User: What chemical problem does this site on YtxJ, a bacillithiol system redox-active protein from Flavobacteriales, pose for an 83-residue minibinder?

Target: MKWLEINSKDFVNQLLENSCSSHQLIFKHSTRCSISSMALRRAEDNLPIGNLSANYLDLIAYRDVSNYIAELTGVTHQSPQVILIRNKEVIYHASHGSMDWKEIENLCVN

Starting binder: PKRIIRLFLAARNAGEFYRLFQERKDDLERVFRGNPKLLKDYREIAAALVEAFEEAKGGDPDDQEDARSARLYFRDFLRKVLQ

The predicted pose of the binder on its target:
Amino acid sequence: MKWLEINSKDFVNQLLENSCSSHQLIFKHSTRCSISSMALRRAEDNLPIGNLSANYLDLIAYRDVSNYIAELTGVTHQSPQVILIRNKEVIYHASHGSMDWKEIENLCVN
Amino acid sequence: PKRIIRLFLAARNAGEFYRLFQERKDDLERVFRGNPKLLKDYREIAAALVEAFEEAKGGDPDDQEDARSARLYFRDFLRKVLQ
Repeated sequence: MKWLEINSKDFVNQLLENSCSSHQLIFKHSTRCSISSMALRRAEDNLPIGNLSANYLDLIAYRDVSNYIAELTGVTHQSPQVILIRNKEVIYHASHGSMDWKEIENLCVN
Repeated sequence: PKRIIRLFLAARNAGEFYRLFQERKDDLERVFRGNPKLLKDYREIAAALVEAFEEAKGGDPDDQEDARSARLYFRDFLRKVLQ
């Protein structure tokens, strides 16, 4: 799994446009938090290759971009958090231990 | 085994939760001993929980947010076990 780093609002805008061509996953990551790092590792181990573009946000470094994502998507900020986008719409979001990699995989097949 | 899980779910705040965890973590481990996948998950989550709460003792707001996140992750894990 190759993660791209979200580091600007422009990146988010392009991610939304790209969602019309492929599933776009946003992972909000707290880079010094062991629970967030564990969740990121589990995402890497369980998410499909090739059906999904994976993007992570260092929410400590880019708090303004994190707020922008919440505003655009209507998904209240949490960490760790995943947001799955297709055709500029949020089709799945979850936080903490409720993240379900199998559900994400199933959504990406369709 | 569901009684101890319900105790953790009933904890009202991070302090009560972490005190309960420190007192009962071995009891929780015994609950999962017969299920290797759950035991592995429990041990990983528990280790991350301890690290987050110990780091939060310094009072840094980011570390305190991380400790809250760790508790919520653990809560979600326990809820799935009850299902």

Advisor: The binder must cover a small greasy patch, the target's I35 and M38, while satisfying the polar groups around it: serines, exposed loop backbone and the positive R32, R42 and R63. It approaches with helices 3 and 4. All structures and binding effects here, however plausible, are computed rather than measured.

User: Assuming a candidate with E51K, D66E and Y73R were built, would it beat the starting design at binding?

Advisor: Probably not; it is predicted to fall far short, with no reliable pose. Originally, the binder's E51 and D66 hydrogen-bond to the target's S34 and S30, while Y73 lies against the target's I35, M38, H96 and G97. Putting a charge on that partly greasy surface may be costly, but the three substitutions cannot be separated.

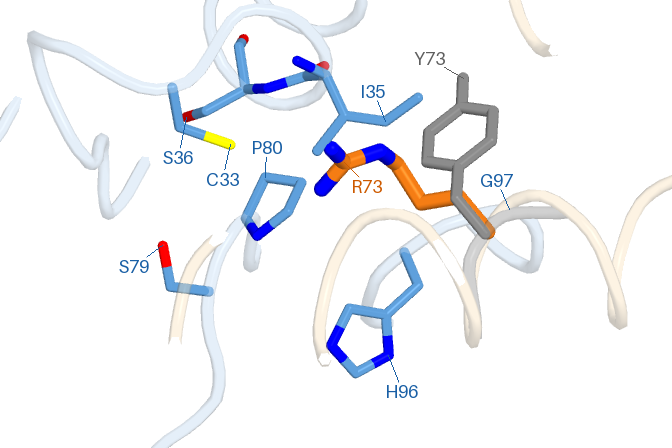
Y73R laid onto the earlier pose near I35, H96 and G97, with the old side chain gray, the new one orange and target residues blue. Dashes in these pictures mark polar contacts in a single prediction; the description keeps to bonds found in a majority of the models.

User: Does the D76P candidate hold on to the target more tightly?

Advisor: Seemingly not; its predicted grip loosens greatly, and no dependable pose emerges. In helix 4, D76 hydrogen-bonds to the backbone of the target's G97 and S98. Proline cannot make those bonds and may also distort the helix.

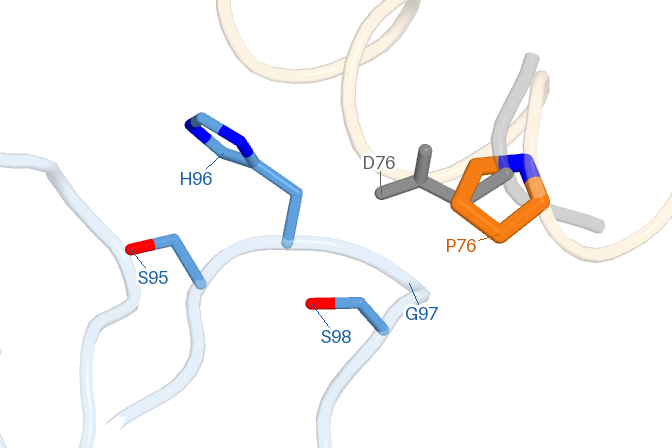
D76P laid onto the earlier pose beside the target's G97 and S98.

User: How does E51H compare with the running best, still the starting design, in affinity?

Advisor: It matches closely in the predictions and is not kept. Histidine in helix 3 still rests on the target's S34 but lacks glutamate's hydrogen bond, suggesting that bond matters little. The binder's D62 also gains a salt bridge to the target's R32.

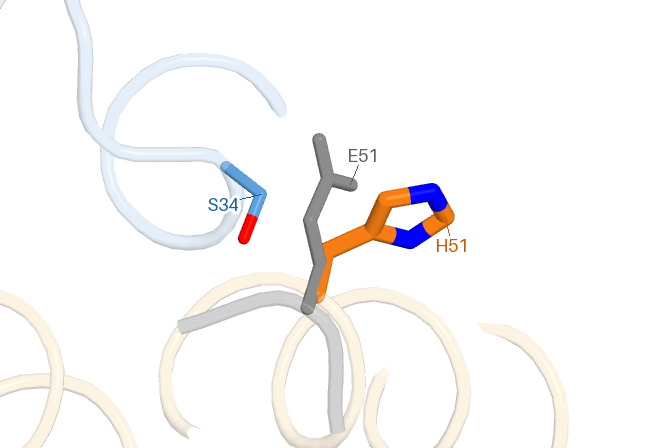
E51H beside the target's S34.

User: Do E44K, E65M and K80D together make the binder less effective?

Advisor: Yes, predicted binding is weaker. The binder's E44 and D41 both lose salt bridges to the target's R42, which lysine would plausibly repel. D80 lacks K80's hydrogen bond to the target's G97 backbone, and position 65 makes no lasting contact either way. Either charge reversal could contribute.

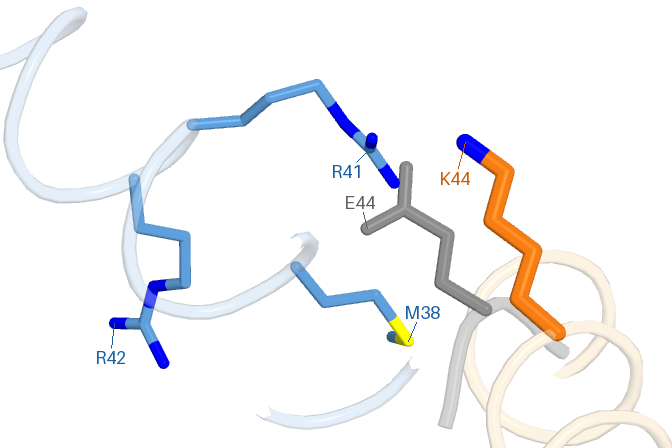
E44K near the target's M38, R41 and R42.

User: Is binding diminished in the S69D candidate?

Advisor: No; it is predicted to be enhanced, making this the running best. Serine in helix 4 hydrogen-bonds to the target's S79 backbone. Aspartate instead nestles against the target's S79 and H96 and hydrogen-bonds to the histidine, probably a better partnership. The binder's Y73 also reaches the target's P80, and its D62 pairs with the target's R32.

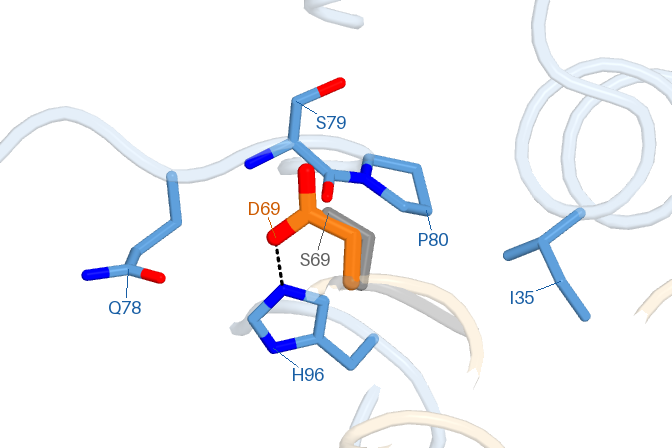
S69D near the target's S79, P80 and H96.

User: Would adding I45R, A48G and D69E beat the running best?

Advisor: Probably not; predicted binding falls far short, without a credible pose. In helix 3, I45 covers the target's M38, and A48 sits on the target's S34 and I35. The candidate puts charge at the first position, removes the methyl at the second and lengthens the acid that meets the target's H96. Any of these could be responsible.

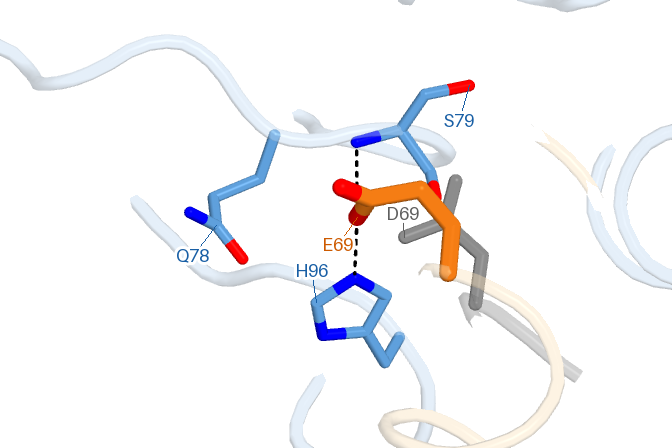
D69E near the target's Q78, S79 and H96.

User: Does D66S give a tighter hold?

Advisor: Seemingly not; the modelled grip loosens. Serine in helix 4 still touches the target's C33 but loses aspartate's hydrogen bond to the target's S30, perhaps because it is too short. Salt bridges from the binder's D60 and D62 to the target's R32 also vanish, as does D62's to the target's R63.

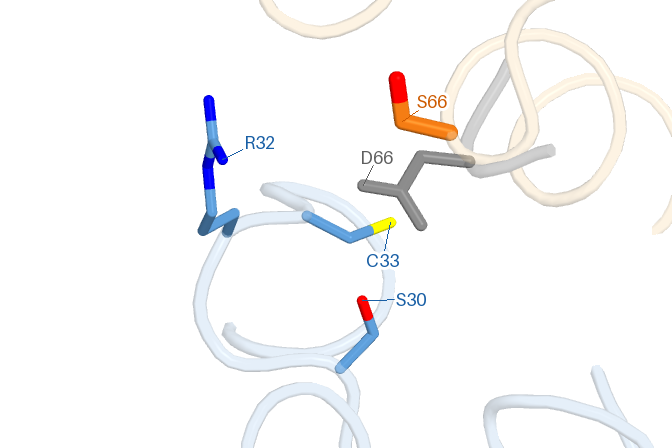
D66S beside the target's S30, R32 and C33.

User: How does E51A compare in affinity?

Advisor: It is predicted to match the running best, which stays. Glutamate leans on the target's S34, whereas alanine only grazes it. As with histidine, this suggests position 51 contributes little.

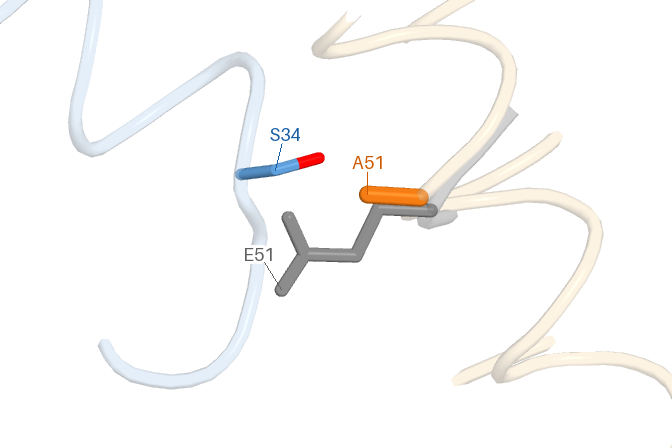
E51A beside the target's S34.

User: Does A52D render the binder less effective?

Advisor: No, it is predicted to be far more effective and becomes the running best. Alanine in helix 3 hardly reaches the target's S34. Aspartate fits against the target's C33 and S34 and hydrogen-bonds to the backbone of its S34 and I35. Those residues begin a helix, where free backbone NH groups suit a negative charge, so D52 probably caps it. This apparently outweighs the binder's lost contacts from A48 to the target's S34 (a backbone hydrogen bond) and from Y73 to the target's P80.

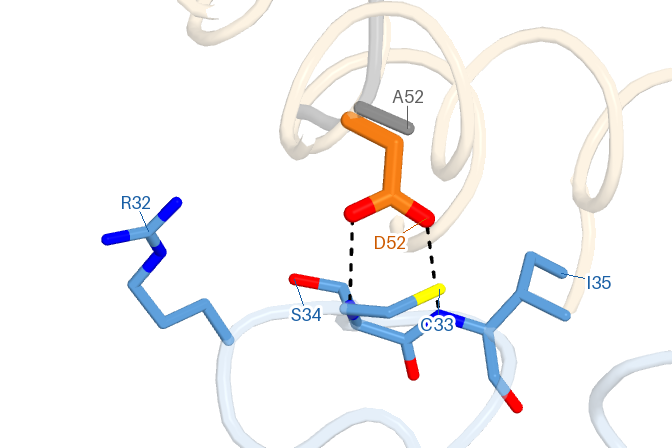
A52D beside the target's C33, S34 and I35.

User: Is binding diminished by D66N?

Advisor: No, it is predicted to be undiminished, though the substitution is not kept. Asparagine retains both the hydrogen bond to the target's S30 and the contact with its C33. Taken with serine's result, this suggests reach and hydrogen bonding matter more here than charge.

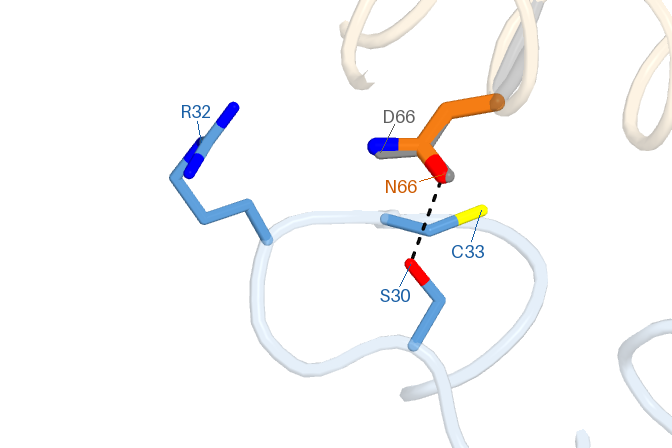
D66N beside the target's S30, R32 and C33.

User: If A48V were built, would it beat the running best?

Advisor: Probably not; it is expected to fall far short. Valine keeps alanine's contacts with the target's S34 and I35 and adds M38, while the binder's D63 loses a salt bridge to the target's R32. A branched side chain may wedge this close-fitting spot apart, despite touching more.

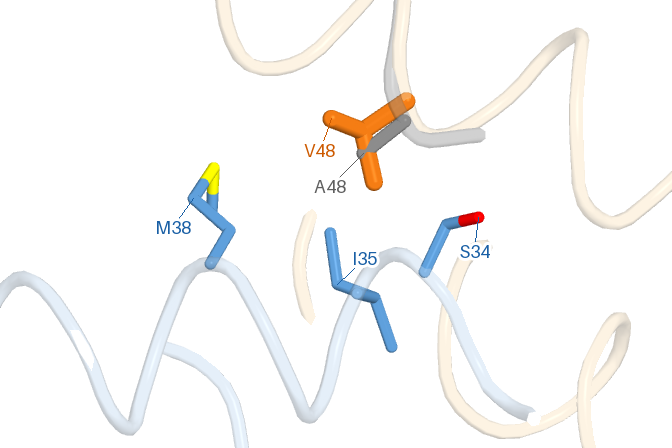
A48V against the target's S34, I35 and M38.

User: Does the V81A candidate grip more tightly?

Advisor: Seemingly not; its predicted grip stays similar, and valine remains. Neither side chain, near the end of helix 4, makes sustained contact with the target.

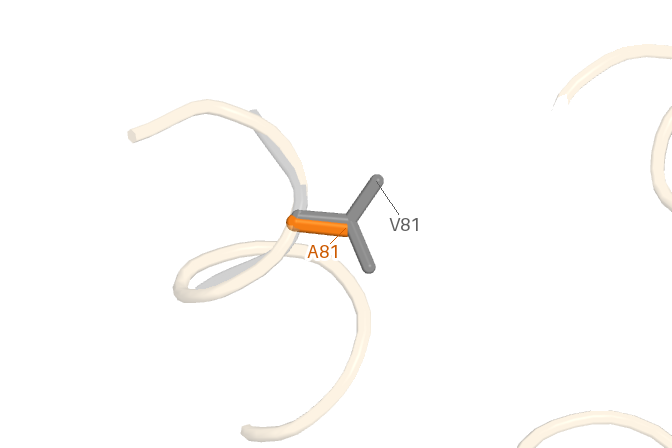
V81A, with no target residue close enough to draw.

User: How does a candidate with D52V, A70W and D76H compare?

Advisor: Its predicted affinity falls far short, and no trustworthy pose appears. It removes both aspartates that bond to the target's backbone, at S34 and I35 and at G97 and S98. It also puts bulky tryptophan where the binder's A70 meets the target's I35. Each could plausibly hurt, but none is isolated here.

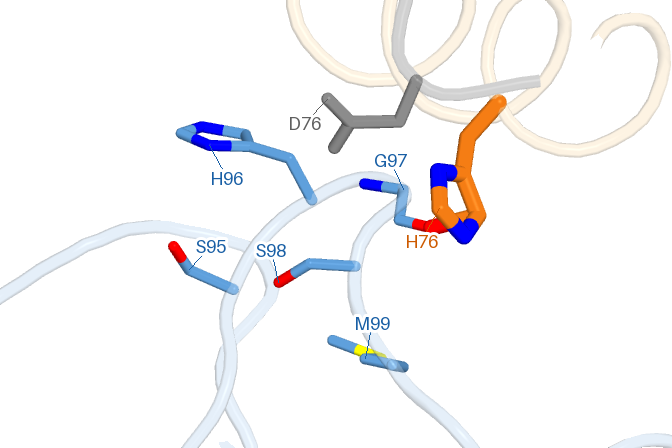
D76H near the target's H96, G97 and S98.

User: Does Y73Q make the binder less effective?

Advisor: Yes, far less effective in the predictions. Glutamine in helix 4 still touches the target's I35, M38 and H96, but gives up tyrosine's contact with G97 and hydrogen bond to R42. The binder's D76 also loses its bond to the target's S98 backbone. The broad ring probably fills this space as a flexible amide cannot.

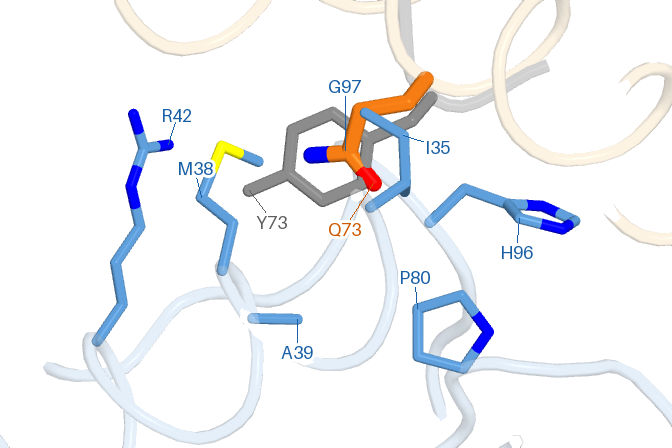
Y73Q among the target's I35, M38, R42, H96 and G97.

User: Is binding diminished with A70V?

Advisor: Yes, predicted binding is greatly diminished. Both side chains rest on the target's I35. The binder's D62 loses its salt bridge to the target's R63, while its Y73 regains the target's P80. These shifts hardly explain so large a drop; valine may simply be too bulky here.

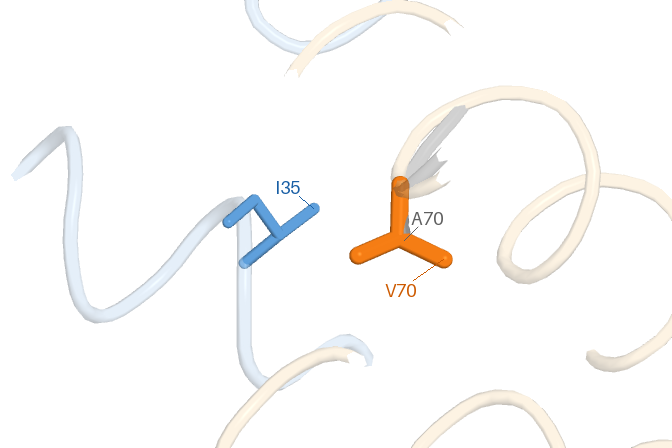
A70V against the target's I35.

User: Would L49F, E55K and D62L together beat the running best?

Advisor: Most likely, yes; predicted binding improves, and all three are carried forward. In helix 3, position 49 only brushes the target's I35 either way, while K55 hydrogen-bonds to the backbone of the target's R32, which E55 scarcely touches. In helix 4, L62 gives up aspartate's salt bridges to the target's R32 and R63 and its contact with I60. The new hydrogen bond may help, but no substitution can claim the credit alone.

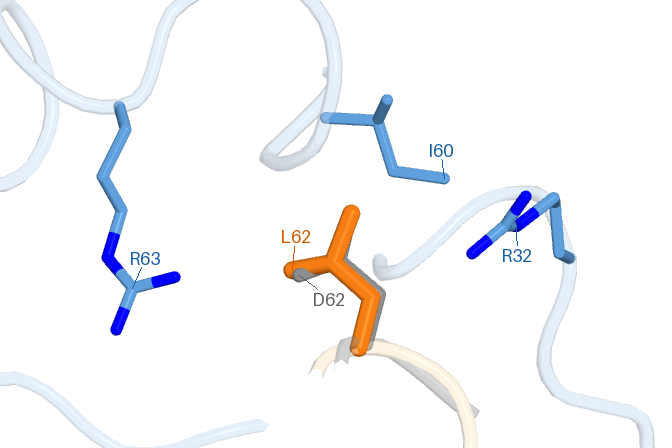
D62L near the target's R32, I60 and R63.

User: Does a candidate with D66G, L72H and D76G hold on more tightly?

Advisor: Seemingly not; its computed grip loosens. The glycines forfeit hydrogen bonds to the target's S30 and to its G97 and S98 backbone, and may destabilize helix 4. H72 touches the target's H96 as leucine does, but the binder's D69 loses its hold on that residue. New contacts elsewhere, including the binder's Y73 with the target's A39, apparently do not compensate.

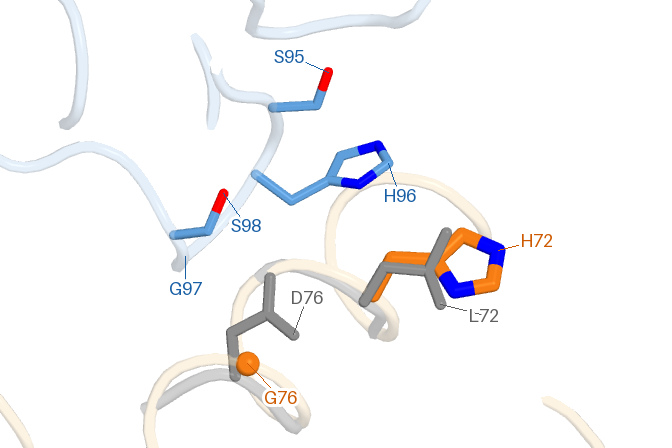
D76G and L72H near the target's H96, G97 and S98.

User: How does F49R compare with the running best in affinity?

Advisor: It is predicted to fall far short. Both side chains merely skim the target's I35, and the binder's K55 even gains a hydrogen bond to the target's S34, so the contacts do not explain the drop. Perhaps a hydrophobic residue here supports the binder's own fold.

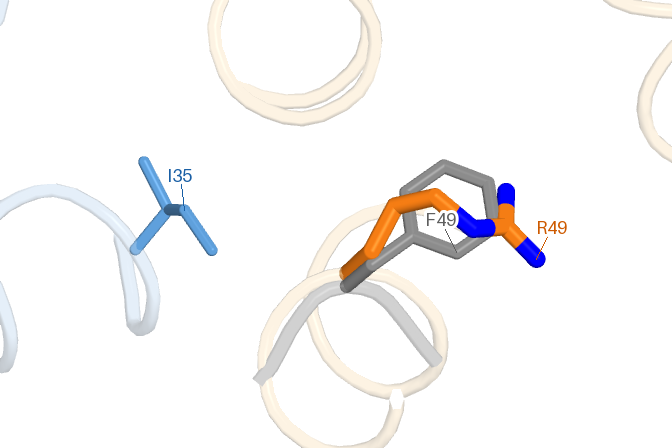
F49R near the target's I35.

User: Which design is best overall?

Advisor: The one carrying L49F, A52D, E55K, D62L and S69D. It has a confidently modelled interface and is predicted to bind far better than the start.

Final binder: PKRIIRLFLAARNAGEFYRLFQERKDDLERVFRGNPKLLKDYREIAAAFVEDFEKAKGGDPLDQEDARDARLYFRDFLRKVLQ

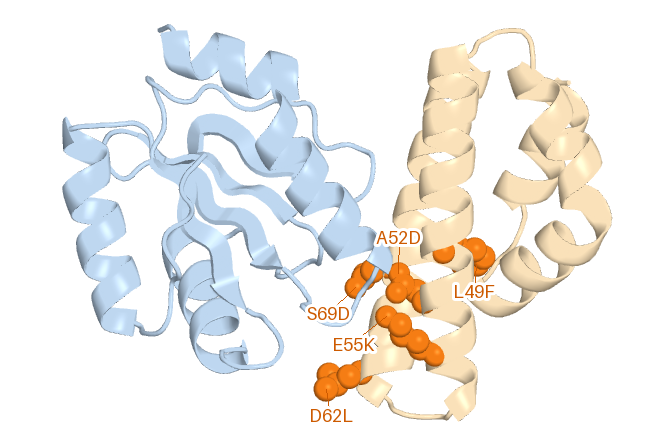
The final complex, with the target pale blue, the binder pale orange and side chains that differ from the start as orange spheres.

User: What does this target want from a binder?

Advisor: The predictions favor a snug center ringed by hydrogen bonds. Over the target's I35 and M38, they favor the binder's aromatic Y73 and small alanines at 48 and 70, with a hydrophobic residue nearby at 49. I45 also covers the target's M38, though it is never varied alone.

Around that center, they favor aspartate at binder position 52 for the target's S34 and I35 backbone, at 69 for its H96, and at 76 for its G97 and S98 backbone. Position 66 takes aspartate or asparagine to reach the target's S30. Acids at binder positions 41, 44, 60, 63 and 65 pair with the target's arginines, though their individual value is untested, while positions 51 and 81 tolerate the changes tried.

The predictions argue against valine at 48 or 70, glutamine at 73, arginine at 49, serine at 66 and proline at 76.